# Mutating a minibinder against a cold-shock protein

The starting design is a helical minibinder of 93 residues that sits against the strands and neighbouring loops of a cold-shock protein from Gammaproteobacteria. All structures and binding effects described here are computed, and none has been measured.

Target sequence: MTEDQLVDTGFVNAYDSFKGYGFIRREKGRDVFFFYDDVEDVVNGIAMGDVVRFEVHEEPKGPRAYKVVRTG

Starting design: GPPPLTREEVRRILREARAELAWEVAMGSEEMREISHREFLLMVLERQKERFSSQYSGTPEVVRELSYFIERAKKAPPEELGAILEEFMKLYQ

In silico complex, binder last:
Amino acid sequence: MTEDQLVDTGFVNAYDSFKGYGFIRREKGRDVFFFYDDVEDVVNGIAMGDVVRFEVHEEPKGPRAYKVVRTG
Amino acid sequence: GPPPLTREEVRRILREARAELAWEVAMGSEEMREISHREFLLMVLERQKERFSSQYSGTPEVVRELSYFIERAKKAPPEELGAILEEFMKLYQ
């Protein structure tokens, strides 16, 4: 198992391409905010429902994803 | 007051402006999450204009550029807002 503090997986549950953010729904834990600029696959982008792997960091306003990679 | 910002510091602040607001909007009330794209873009630009007008010295050209983008964002049809945002983002890459 990956460590829950640093690496997790989920699917893109909400996304606004103009505002540049979305949320990742996880099997365990709160939905995780991500900023589009933290997505590493810029050629294909990201879309609703994409399965992703990411680093989760706890920040004052809540969990935030970094290094977001589409895996499926 | 603090020393004038370098050119690279200005770019960094402006590159991060959308992310700062996006985080605040996403974690805010449901009403905040439902603001229009025009409102979002204007909030990004106006917040930075206030910062560079009151908090940062030596940046009158940045204030003028932000004012130009603000006036464009106010008048543009909705389908053009994305291009305005992209132009702003590229200017400070």

Binder helix 1 covers the target's aromatic strand residues Y21, F23, F33 and F35, using R18, A19, A22, W23, A26 and M27. Binder R18 also forms a salt bridge with target D37. Nearby, binder H37, F40, L41, L81 and L85 gather around target F18 in a loop, while binder R33 and I35 make backbone hydrogen bonds to target K19.

1. W23H, in helix 1, leaves predicted binding about the same. The tryptophan lies against target F33, K61 and R64, whereas the smaller histidine meets target F35. One ring contact may compensate for the others. The starting design remains the running best.

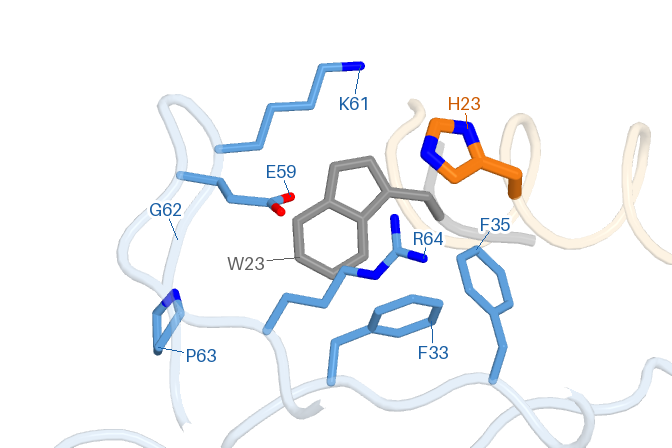
W23H is shown with target F33, F35, K61 and R64, with the old side chain gray, the new one orange and target residues blue. These views use one predicted model apiece and draw its polar contacts as dashes; some don't hold up in repeat predictions, and the text doesn't count them.

2. A19F, also in helix 1, has little effect on predicted binding. Phenylalanine keeps alanine's contact with target F35 and also reaches target D37. There seems to be room for a ring but no reward for it, and alanine stays.

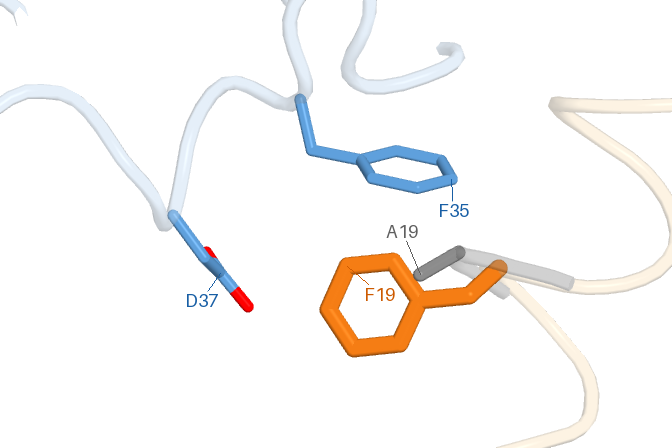
A19F is shown beside target F35 and D37.

3. With A19E, predicted binding is essentially unchanged. Glutamate still touches target F35, but brings its negative charge close to target D37. Any repulsion appears to be tolerated, perhaps because water screens it. The mutation is not kept.

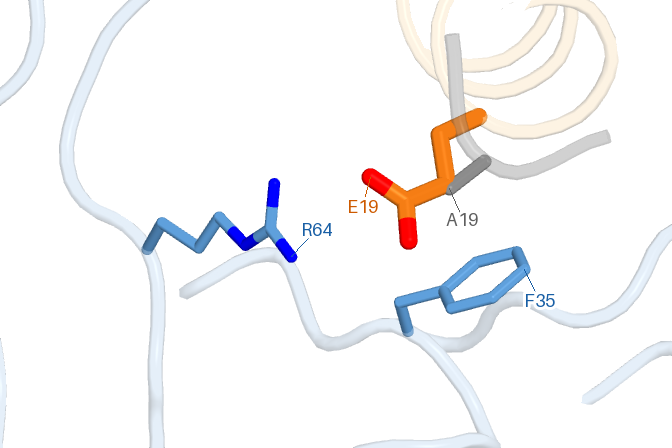
A19E is shown with target F35 and R64.

4. M27Q, in helix 1, is predicted to bind about as well as the running best. Methionine rests on target F23, while the polar glutamine only grazes target K61, and binder R33 loses its hydrogen bond to target K19. Neither lost contact seems essential, though methionine is retained.

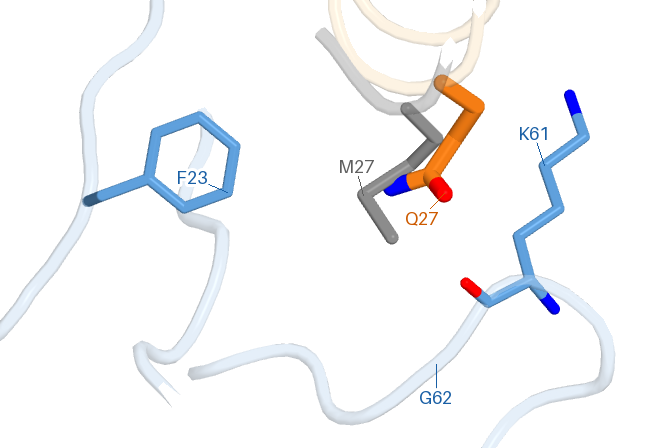
M27Q is shown with target F23, K61 and G62.

5. A22Y is predicted to weaken binding. This helix 1 alanine fits against target Y21 and F35, and the tyrosine mutant cannot be placed reliably on the target. A large ring probably overfills a spot where the helix lies close to the strands.

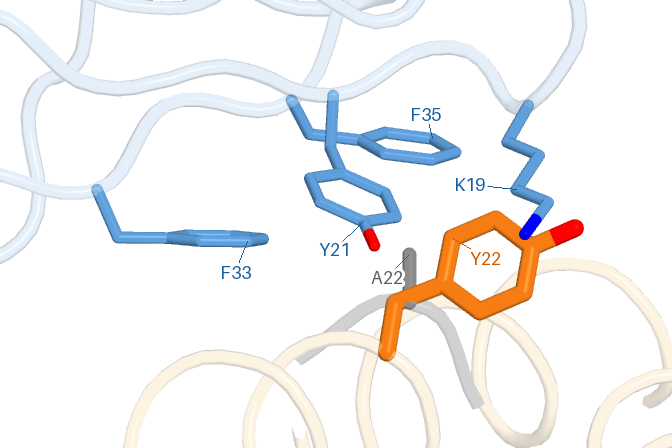
A22Y is shown among target K19, Y21, F33 and F35.

6. Predicted binding is weaker with F40G, in helix 3. Phenylalanine presses against target F18 and K19, and with glycine the binding arrangement becomes uncertain. Removing the side chain takes away that packing surface and may also loosen the helix.

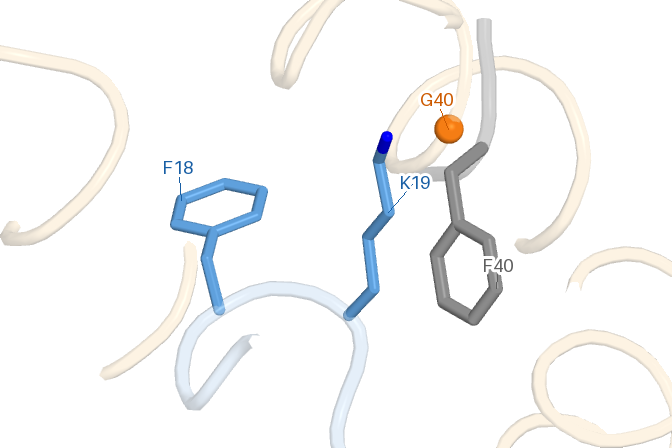
F40G is shown with target F18 and K19.

7. G82I, in helix 5, makes no clear difference to predicted binding. Glycine hardly reaches target F18, while isoleucine makes real contact with it. Several binder residues already surround that ring, so one more may add little. The mutation is set aside.

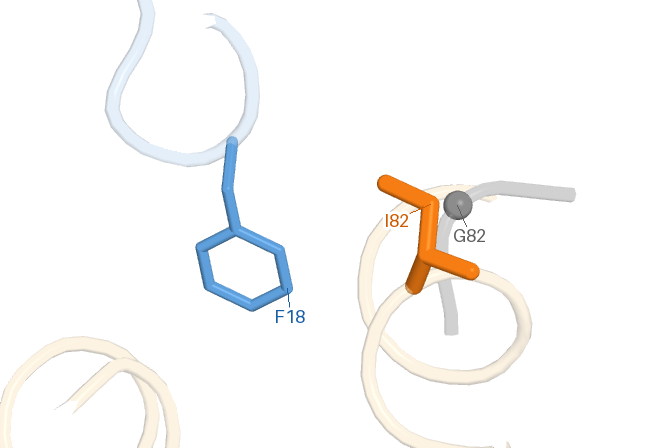
G82I is shown next to target F18.

8. Predicted binding holds steady with L81F, in helix 5. Both side chains touch target F18, but in the mutant binder F40 no longer does. The larger ring apparently just redistributes the packing, and leucine stays.

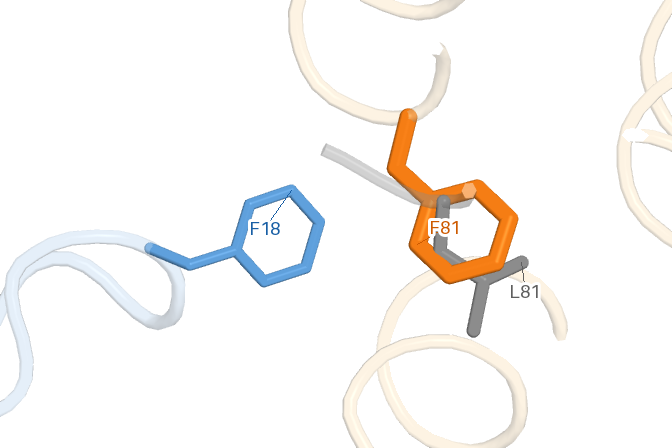
L81F is shown next to target F18.

9. H37I, in helix 3, is predicted to weaken binding. Histidine hydrogen-bonds to target D16 and lies against target F18 and K19, whereas the mutant has no dependable placement. Isoleucine's branched side chain cannot form hydrogen bonds, which may suit this partly charged loop poorly.

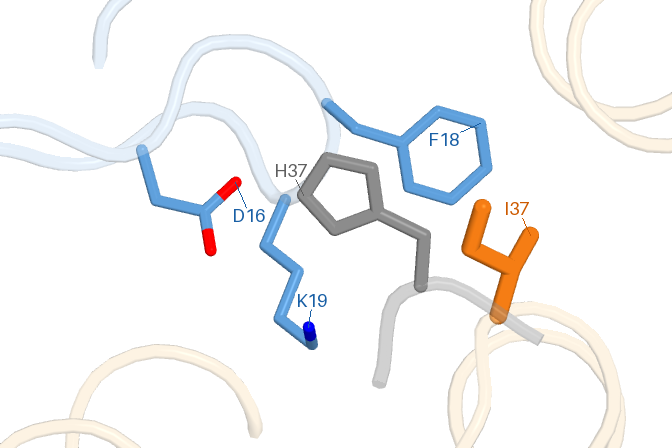
H37I is shown with target D16, F18 and K19.

10. L41E, in helix 3, leaves predicted binding much as it was. Leucine's packing against target F18 dwindles to a glancing touch, and binder F40, L81 and L85 lose that ring too. Meanwhile binder E16 gains a salt bridge to target R64, and binder W23 and V25 reach target P63 and K19, respectively. These gains may offset the losses. The mutation is not kept.

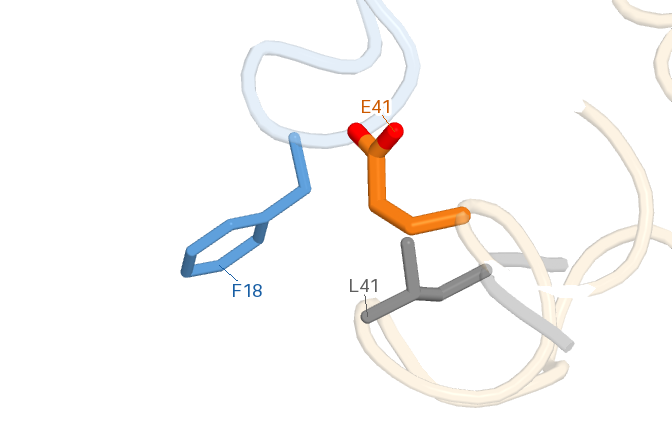
L41E is shown beside target F18.

11. For W23R, predicted binding is weaker. Tryptophan's contacts with target F33, K61 and R64 give way to a complex that cannot be modelled with confidence. Arginine would put a positive charge near two positive target residues, and it lacks the aromatic ring that tryptophan shares with the tolerated histidine. Either feature could be responsible.

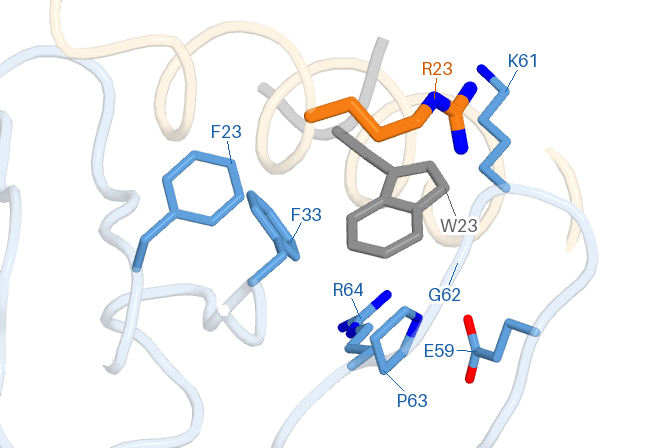
W23R is laid onto the earlier design's pose, with target F23, F33, K61 and R64.

12. A19V produces no appreciable change in predicted binding. Valine touches target F35 just as alanine does. Together with the phenylalanine and glutamate mutants, this suggests a permissive position. The starting design is still the running best.

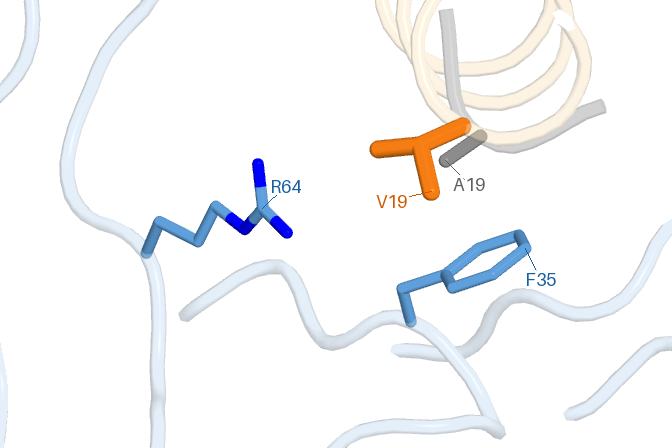
A19V is shown with target F35 and R64.

13. R18E, in helix 1, is predicted to weaken binding. Arginine leans on target F35 and pairs with target D37, and no reliable arrangement emerges for the mutant. In this design, reversing the charge plausibly turns attraction to the aspartate into repulsion.

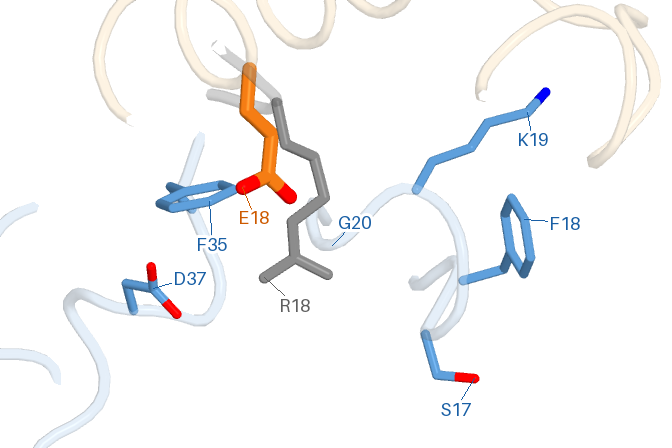
R18E is laid onto the earlier design's pose, with target F18, K19, F35 and D37.

14. Predicted binding is far stronger with M89R, in helix 5. Methionine has no consistent target contact, but arginine forms a salt bridge with target D37. Binder R15 gains a hydrogen bond to that residue's backbone and a salt bridge to target D38, and binder E16 pairs with target R64. Binder R33 loses its bond to target K19, and binder L41 leaves target F18. The new charge pairs, mostly at the target's acidic loop, probably outweigh those losses. This mutant becomes the running best.

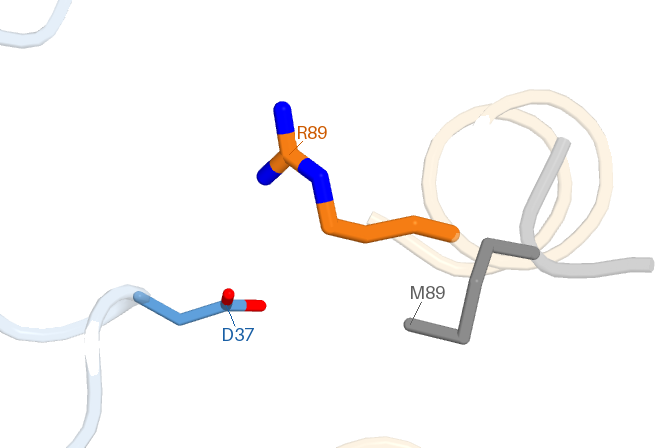
M89R is shown with target D37.

15. R18E, now made alongside M89R, is predicted to strengthen binding. Glutamate keeps the contact with target F35 and gives up the salt bridge to target D37, which binder R11 takes up. Binder R15 trades its bonds to target D37 and D38 for a hydrogen bond to target Y36. Binder R89 gains a hydrogen bond to the backbone of target F18, and binder E16 parts from target R64.

Only M89R distinguishes this from mutant 13, so the effect of R18E depends on position 89. With another arginine near the acidic loop, binder R18 may be dispensable, allowing the polar contacts to rearrange. R18E+M89R is carried forward.

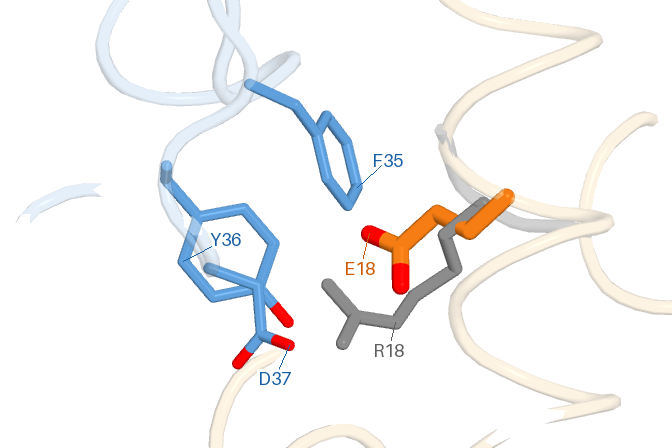
R18E is shown with target F35, Y36 and D37.

16. E18M gives weaker predicted binding than the running best. Methionine still touches target F35, but the bonds from binder R11 to target D37 and from binder R15 to target Y36 disappear. A new salt bridge from binder E20 to target K61 apparently fails to compensate. Glutamate, which may help position the neighbouring arginines, stays.

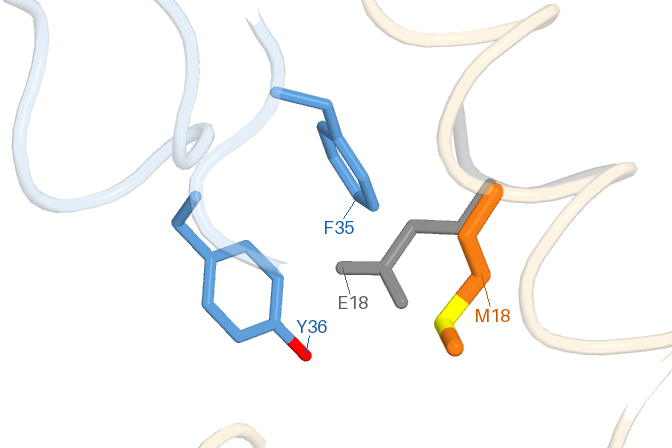
E18M is shown with target F35 and Y36.

17. Predicted binding is about level after H37N. In the running best this histidine contacts only target F18, and asparagine keeps that contact while hydrogen-bonding to target K19. Binder E18 gains a bond to target Y36 and binder L41 returns to target F18, but binder V25 leaves target K19 and binder R89 loses its bond to the target F18 backbone. The exchange seems even, and histidine is retained.

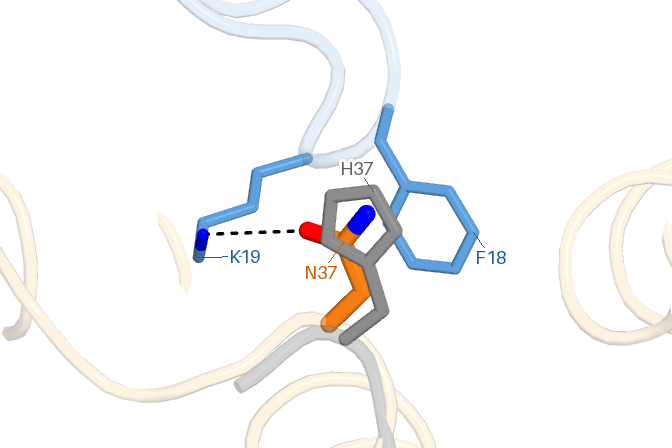
H37N is shown with target F18 and K19.

18. F40L is predicted to weaken binding greatly. Phenylalanine lies against target F18 and K19, and the leucine mutant finds no convincing placement. Since glycine also fares poorly here, the broad aromatic ring seems to provide a fit that hydrophobicity alone does not. Phenylalanine stays.

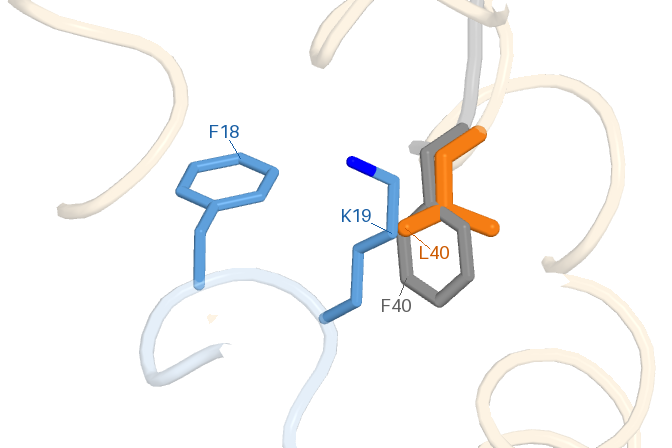
F40L is laid onto the earlier design's pose, with target F18 and K19.

19. W23H, made on R18E+M89R, leaves predicted binding about the same. Histidine keeps target F33, K61 and R64 but gives up tryptophan's contacts with target E59, G62 and P63, and binder V25 loses target K19. A smaller ring appears sufficient, though it brings no advantage and is not adopted.

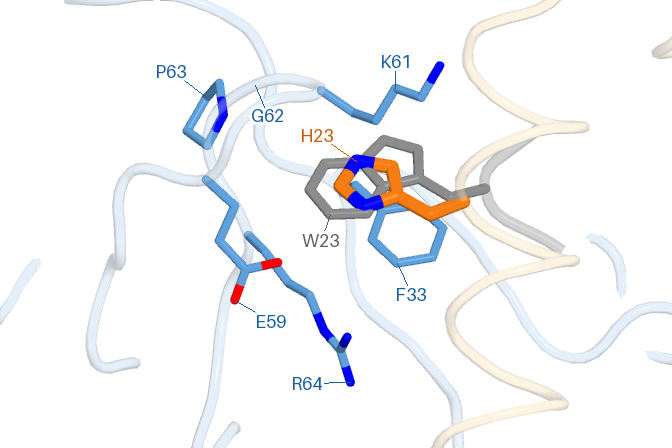
W23H is shown with target F33, E59, K61, G62, P63 and R64.

The best design overall is R18E+M89R. Its predicted binding is far stronger than that of the starting design, and its interface is modelled with confidence.

Final design: GPPPLTREEVRRILREAEAELAWEVAMGSEEMREISHREFLLMVLERQKERFSSQYSGTPEVVRELSYFIERAKKAPPEELGAILEEFRKLYQ

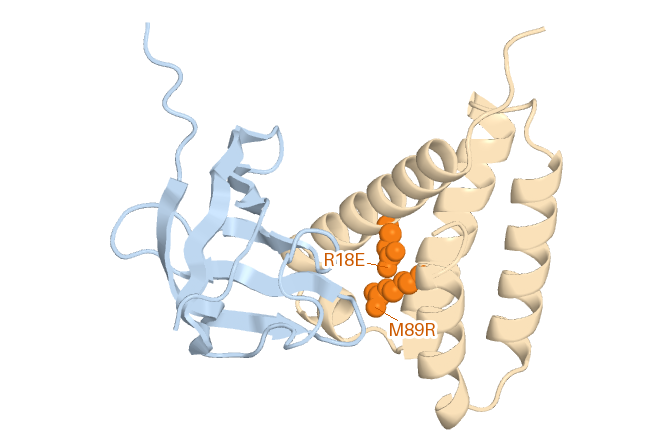
The whole final complex is shown with the target pale blue, the binder pale orange and the side chains of R18E+M89R as orange spheres.

Against this target, the predictions favor a helix lying close on the aromatic strands, with a small side chain at binder position 22 and a ring, tryptophan or histidine, at 23. At the loop bearing target F18 and K19, they favor phenylalanine at binder position 40 and a polar residue, histidine or asparagine, at 37. Around target Y36 and D37 they favor arginine at binder position 89, accompanied by binder R11 and R15. Glutamate at binder position 18 is favored only once R89 is present.

The predictions argue against tyrosine at binder position 22, arginine at 23, isoleucine at 37, glycine or leucine at 40, and methionine in place of E18. Extra hydrophobic bulk at binder positions 19, 81 and 82 is tolerated but brings no predicted gain.